# A minibinder interface with bacterial S-adenosylmethionine decarboxylase proenzyme

The starting design is a 68-residue helical minibinder that lays its second and third helices across the β-strands of its target, bacterial S-adenosylmethionine decarboxylase proenzyme.

Target sequence: MEHLGRHLILEYWEATNLDNPELTERALTEAALAGGATLLSVRTHQFAPQGVSGVAIIAESHISIHTWPEYNYAAVDIFTCGDRVDPHKMDEVLSRYFRPKRKNITEMLRGLRMEDEVGEDVTADLPEIAAVEAGQL

Starting binder: SIVPEIEASLRELEKLAKKDGAAKSLFMLMKDVFDDYVNTNDKIYKKGLRSALLALKAQVPVYRARNQ

In silico complex, binder last:
């Protein structure tokens, strides 16, 4: 086992289809399934004049997206646990829906044991996540 | 427990949402996820919801900064 989890932080620049909550829900659903995740629910919300926030809840982890159509930009966060779930396939699917011409990708491999998850990311505090991980914030 | 942190973030987002549509979108999403988190007894779902809530909370400073 090379790692316990993966965290992709993605910026989609020059992207399209950013103000459509139904399409975003389909994109999140298809991305979760393509990555091999156990999908539990998908939620999106849109507010006038524009912009969508969405999340796919998957077993013990998530995919999130926040869009700024006025800048053709989306922030995507993918956290997955285990080796069988592939966040890069999730990115591939999202990219087909939103068609960014330029992406920035930051990947962190998380070798955390489960107990670290429960309390503390060292810097965020205690807890987190958690912060435990890691200087990314 | 993450409940106090999420509640504080929701109060802040609600104020920002009055003038920032992206903050409104995040507020509504985060509230939806939080309501499920506090009401579910399913351990696997609760962990997924917790993971999502922490990621959503991490976005709040972005909206705070752009509305200062």
């Amino acid at each position: 086992m090379e790692h316990l989890g993966r965290h992709l932080i993605l910026e989609y620049w020059e992207a399209t289809n950013l103000d459509n909550p139904e399409l975003t829900e389909r994109a999140l659903t298809e991305a979760a399934l393509a990555g091999g995740a156990t999908l539990l629910s998908v939620r999106t919300h849109q507010f006038a004049p524009q912009g969508v926030s969405g999340v796919a809840i998957i077993a013990e982890s998530h995919i999130s997206i926040h869009t700024w159509p006025e800048y053709n930009y989306a922030a995507v966060d993918i956290f997955t646990c285990g080796d069988r779930v592939d966040p890069h396939k999730m990115d591939e699917v999202l990219s087909r829906y939103f068609r960014p011409k330029r992406k920035n990708i930051t990947e962190m491999l998380r070798g955390l044991r489960m107990e670290d998850e429960v309390g503390e990311d060292v810097t965020a505090d205690l807890p987190e996540i958690a912060a435990v991980e890691a200087g990314q914030l | 427990s993450i409940v106090p942190e999420i509640e504080a973030s929701l109060r802040e987002l609600e104020k920002l949402a009055k003038k920032d549509g992206a903050a409104k979108s995040l507020f509504m999403l985060m509230k939806d996820v939080f309501d499920d988190y506090v009401n579910t007894n399913d351990k696997i779902y609760k962990k997924g919801l917790r993971s999502a809530l922490l990621a959503l909370k991490a976005q709040v400073p972005v909206y705070r900064a752009r509305n200062q």

On binder helix 2, Leu29 rests on target Arg43, His45, Ser53, Gly54 and Val55, while Asp32 and Asp36 form salt bridges with target Arg43. Helix 3 runs from target Leu40 and Ile57 past His62 to Trp68. All structures and outcomes here come from computation, not experiment. Each mutant is compared with the baseline, the best design up to that point.

## Helix 2 near target Ser53

Leu29Ser is predicted to lose affinity. Serine trades the leucine's broad packing for a hydrogen bond to target Ser53, and binder Ser25 loses its bond to the backbone of target His45. A small polar group probably cannot make up for the lost nonpolar surface.

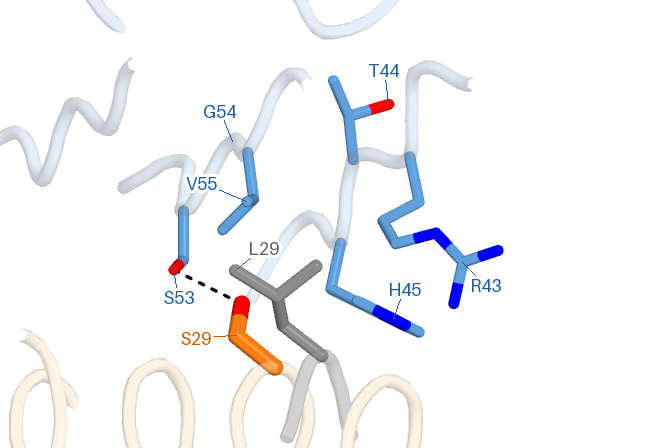
Leu29Ser, with the old side chain in gray, the new one in orange and target residues, including Arg43, His45, Ser53 and Val55, in blue. The close-ups each come from a single predicted structure, whose polar contacts are dashed; the description keeps to bonds found in a majority of the models.

Engineered into the baseline, Ser25Gly tightens predicted binding. Serine hydrogen-bonds to target His45 and Ser53, whereas glycine only grazes His45 and Phe47. The contacts alone do not explain the gain, though removing the side chain may relieve crowding. Gly25 is carried forward.

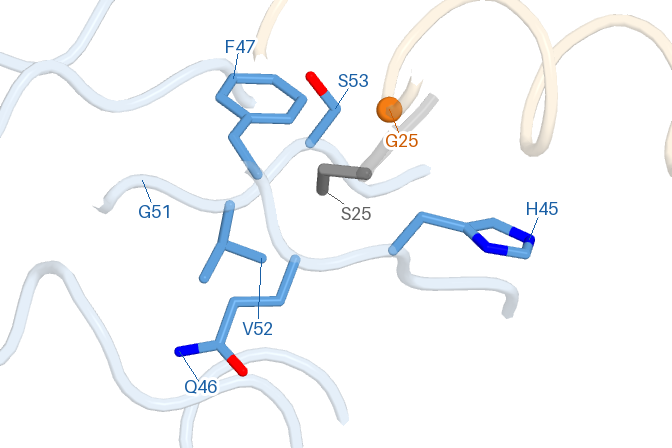
Ser25Gly beside target His45, Phe47 and Ser53.

## Helix 3 from target Trp68 to Ile57

With Tyr63Phe swapped in, the design is modelled as a stronger binder. In the baseline, tyrosine only brushes target Phe47 and Trp68. Phenylalanine settles against target His66 and Trp68, although binder Gln59 stops packing against His66. Without its hydroxyl, the ring may fit this aromatic patch more readily. Phe63 is kept.

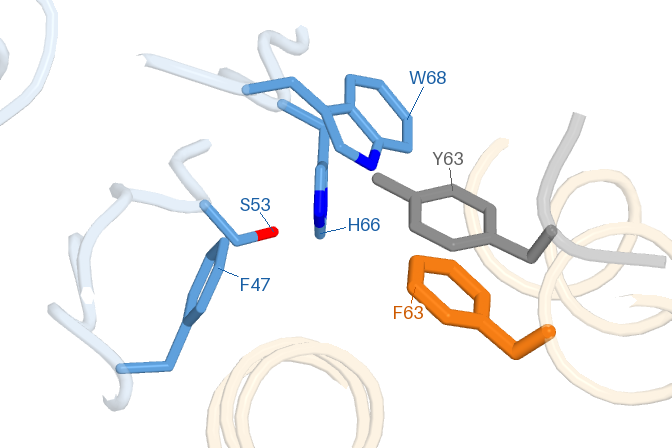
Tyr63Phe with target Phe47, His66 and Trp68.

The interface after Ala52Thr is predicted to be more stable. Alanine touches target His62, while threonine reaches Val55 and Ile57, suggesting that its branched side chain fills spare room. Elsewhere, binder Ala22 and Leu26 gain contact with target Trp68 and His66, respectively, and binder Lys47 forms a salt bridge with target Glu60. Binder Ile44 and Tyr45 give up some contacts. Thr52 joins the baseline.

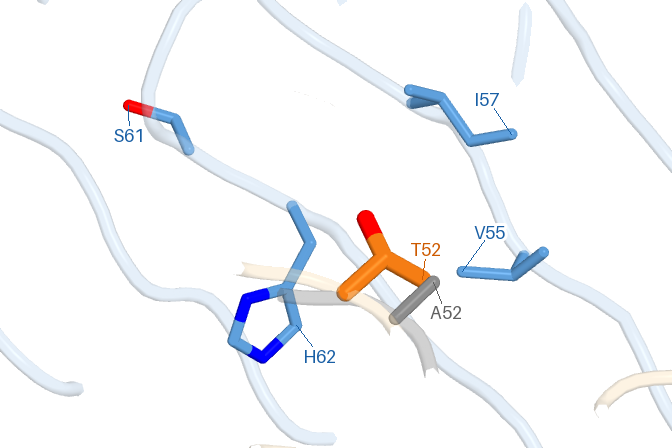
Ala52Thr with target Val55, Ile57, Ser61 and His62.

## The center and rim of the two-helix face

Pro4Lys+Met28Lys+Asp32Glu+Tyr45Leu gives a large predicted loss in affinity. Position 4 stays off the interface, and Lys28 leans on target His45 as methionine did. Glu32 keeps a hydrogen bond to His45 and adds a salt bridge with target Arg43. Leu45 still meets target Leu40 but lacks the tyrosine's packing against Ser41 and hydrogen bond to Arg43. Losing tyrosine is a plausible cause, but its effect is not isolated.

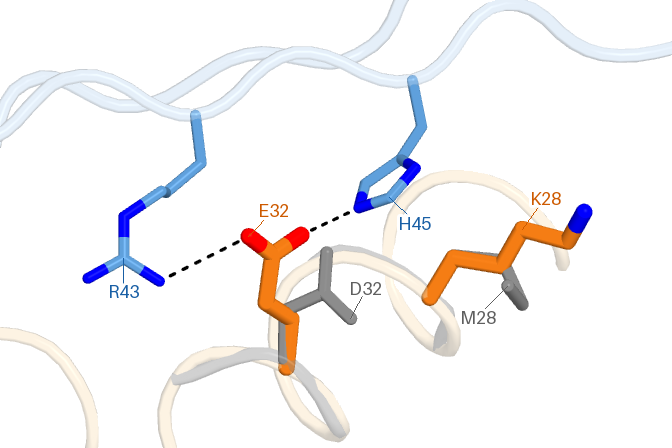
Asp32Glu and Met28Lys near target Arg43 and His45, with the old binder laid onto the new pose.

Introduced into the baseline, Thr52Lys is expected to loosen binding greatly. Threonine sits against target Val55 and Ile57, but the lysine mutant cannot be placed reliably, so its contacts are unknown. A long, charged side chain probably does not fit this hydrophobic spot.

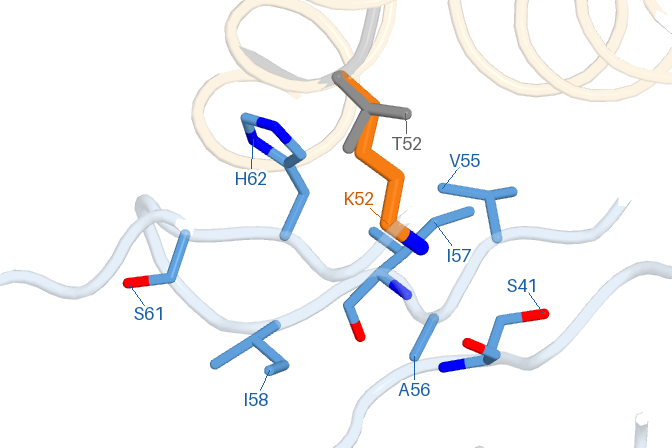
Thr52Lys laid onto the earlier design's pose, near target Val55, Ile57 and His62.

Swapping in Ala22Leu yields a much weaker predicted binder. Both side chains contact target Phe47 and Trp68, so the extra bulk finds no new partner, and binder Lys47 loses its salt bridge to target Glu60. Leucine may wedge this end of helix 2 away from the aromatic rings.

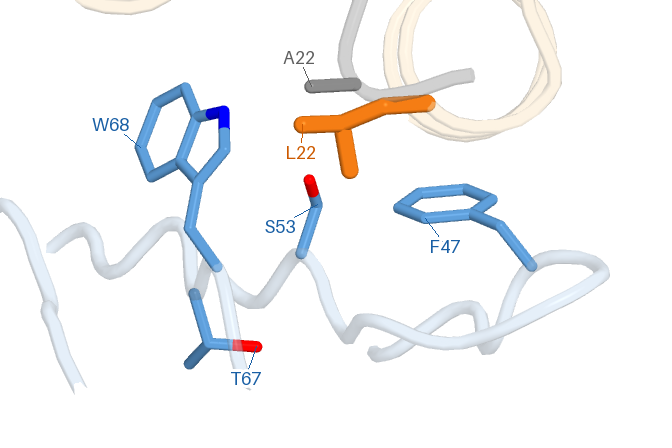
Ala22Leu against target Phe47 and Trp68.

After Met28Lys+Ile44Val+Gly48Ala+Ala55Gly, the modelled interface is more stable. Lys28 retains the contact with target His45, Val44 loses a faint touch on Leu40, Ala48 lies lightly near Ile57 and its neighbors, and Gly55 largely withdraws from His62. Meanwhile, binder Tyr45 and Ser51 gain hydrogen bonds to target Ser41 and Ser61, respectively. Binder Thr52 moves from target Val55 to His62, and binder Lys47 leaves Glu60. Helix 3 may be seated better, but no single substitution can be credited. All four are carried forward.

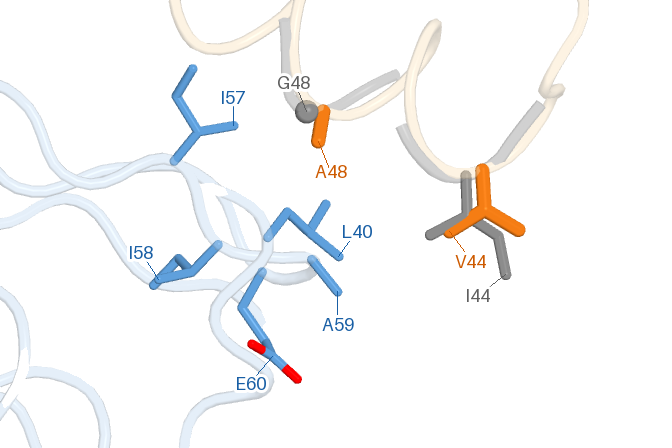
Gly48Ala and Ile44Val near target Leu40, Ile57, Ala59 and Glu60.

For Leu29Gln, the prediction is a large drop in affinity. Leucine covers the strand surface around target Gly54 and Val55, whereas the glutamine mutant has no dependable placement. As with serine, a polar side chain seems ill suited here, perhaps because it is costly to bury.

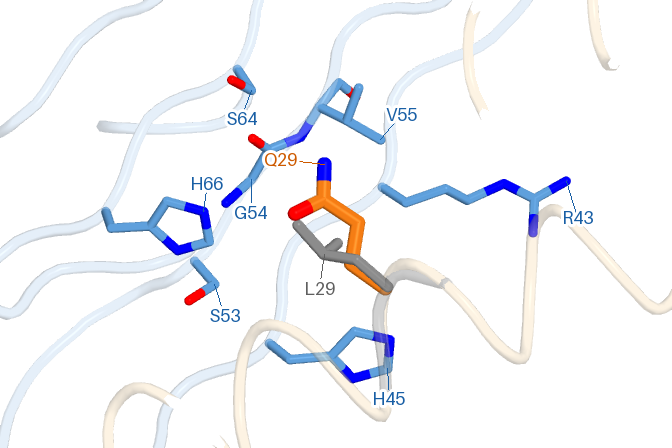
Leu29Gln laid onto the earlier design's pose, over target His45, Ser53, Gly54 and Val55.

Built into the baseline, Leu26Ile+Lys28Gln+Tyr45Phe+Gln59Ala sharply loosens computed binding. Ile26 still meets target His66, and Gln28 touches Phe47 as well as His45. Phe45 keeps target Leu40 but cannot hydrogen-bond to Ser41, and Ala59 gives up the glutamine's bonds to target Ser64 and His66. The binder shifts, with new packing by its Ser51 and Thr52. The lost hydrogen bonds may explain the result, though the individual effects cannot be separated.

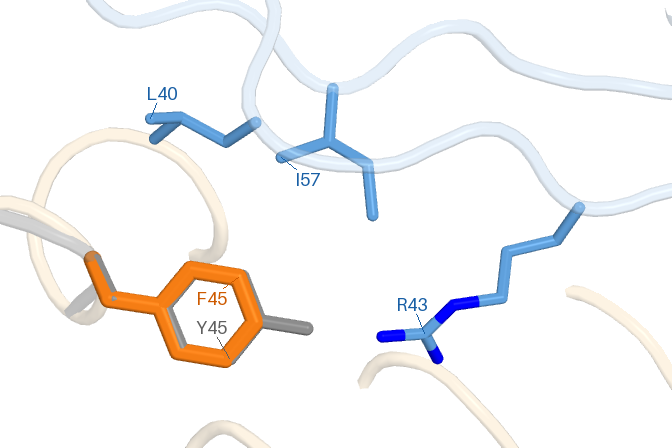
Tyr45Phe near target Leu40, Arg43 and Ile57, with the old binder laid onto the new pose.

## Helix 2 along target Arg43 to Phe47

With Leu29Ile in place, the design is expected to bind much like the baseline. Isoleucine keeps target Ser53, Gly54 and Val55 but no longer reaches Arg43 or His45. Given the serine and glutamine results, hydrophobic cover of the retained patch appears to matter most. Leu29 stays.

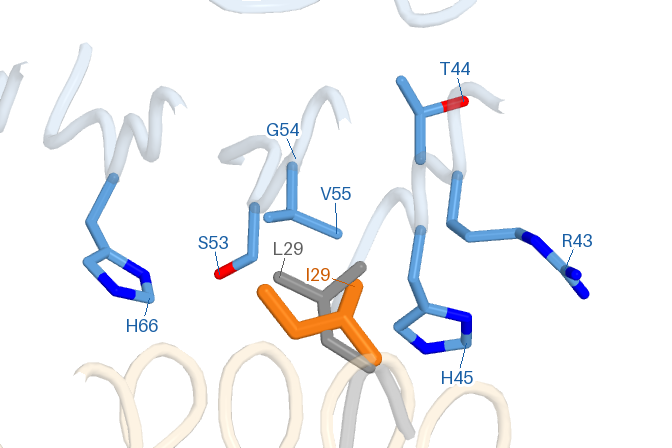
Leu29Ile with target Arg43, His45, Ser53, Gly54 and Val55.

The interface after the reversion Gly25Ser is predicted to be far less stable. Glycine only skims target Phe47 and Ser53, while serine restores hydrogen bonding to Ser53. Target Phe47 now contacts binder Lys24 instead of Ala22. This agrees with the earlier comparison and suggests that even a small side chain disturbs how the helix sits.

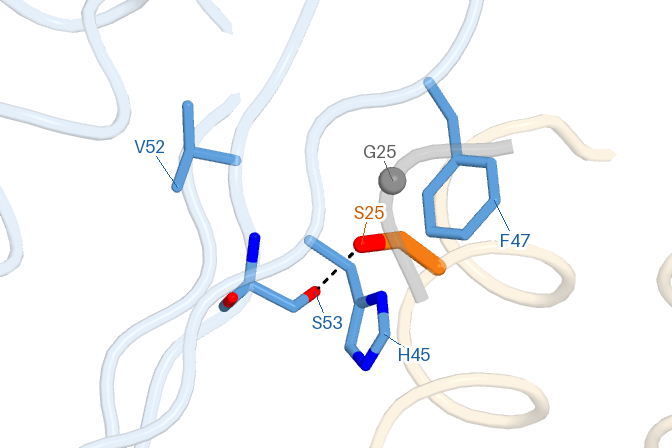
Gly25Ser beside target His45, Phe47 and Ser53.

Asp36Trp makes no real difference to predicted affinity. The salt bridge with target Arg43 gives way to packing against Ser41, Arg43 and Ile57. Binder Tyr45 regains target Ile57 and binder Lys47 regains Glu60, while binder Ser51 loses its bond to target Ser61. Gains and losses apparently cancel, and Asp36 is retained.

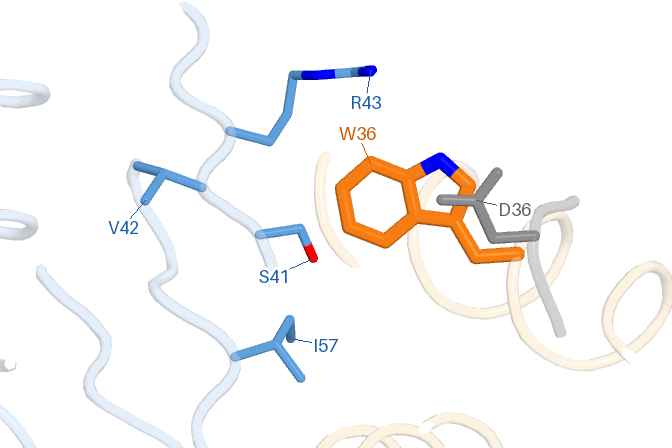
Asp36Trp with target Ser41, Arg43 and Ile57.

Engineered into the baseline, Lys28Glu preserves modelled binding. Either side chain lies against target His45, so charge seems to matter little at this position. The baseline keeps Lys28.

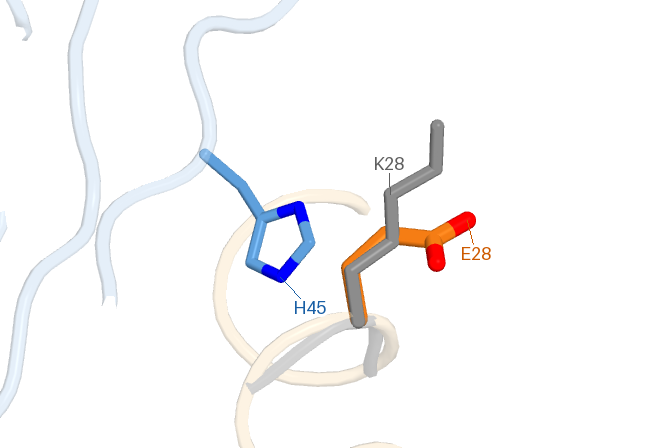
Lys28Glu beside target His45.

## Contacts around target His62 and Arg43

Swapping in Thr52Val leaves a far weaker binder by prediction. Valine keeps the contact with target His62 and adds Ile57. However, binder Ala22 parts from target Phe47, and binder Asp32 and Tyr45 lose their hydrogen bonds to target His45 and Ser41. The two side chains are similar in shape, so threonine's hydroxyl may help set the binder's position, although it shows no hydrogen bond to the target.

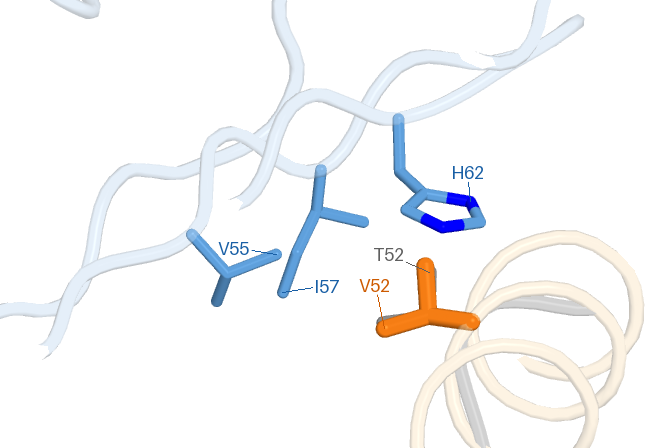
Thr52Val near target Val55, Ile57 and His62, with the old binder laid onto the new pose.

After Asp32Glu, the interface is computed to be about as stable as before. Glutamate keeps the hydrogen bond to target His45, packs against it and reaches Arg43 to form a salt bridge. The cost of ordering a longer side chain may offset these additions. Asp32 remains.

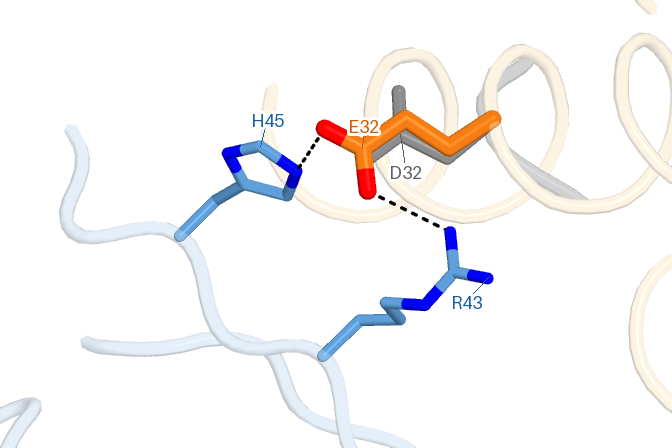
Asp32Glu with target Arg43 and His45.

## The whole interface

The best design carries Ser25Gly+Met28Lys+Ile44Val+Gly48Ala+Ala52Thr+Ala55Gly+Tyr63Phe. It is predicted to bind far better than the starting design, and its interface is modelled with confidence.

Final binder: SIVPEIEASLRELEKLAKKDGAAKGLFKLMKDVFDDYVNTNDKVYKKALRSTLLGLKAQVPVFRARNQ

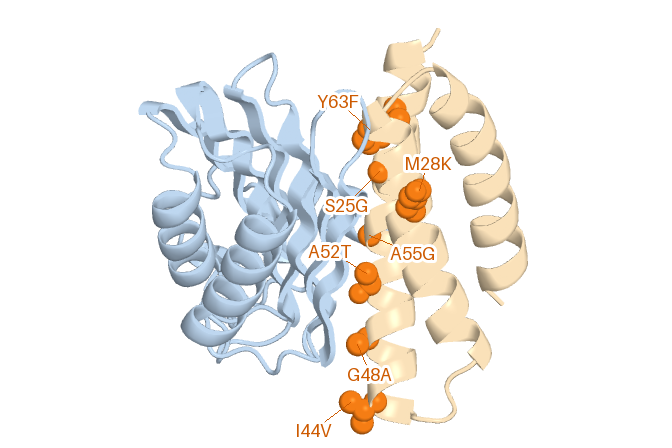
The final complex, with the target in pale blue, the binder in pale orange and side chains that differ from the start as orange spheres.

On binder helix 2, the predictions favor leucine or isoleucine at position 29 over target Ser53, Gly54 and Val55, with glycine at 25 and a small alanine at 22 near target Phe47. Positions 28, 32 and 36 are more tolerant, accepting a charge reversal, a longer acid and a large aromatic ring, respectively, without clear benefit.

On helix 3, they favor threonine at 52 beside target His62 and phenylalanine at 63 against target His66 and Trp68. The hydrogen-bonding binder residues Tyr45 and Gln59 seem worth keeping, as do Val44, Ala48 and Gly55, although that evidence comes only from combined substitutions. The predictions argue against polar residues at 29, serine at 25, added bulk at 22, and lysine or valine at 52.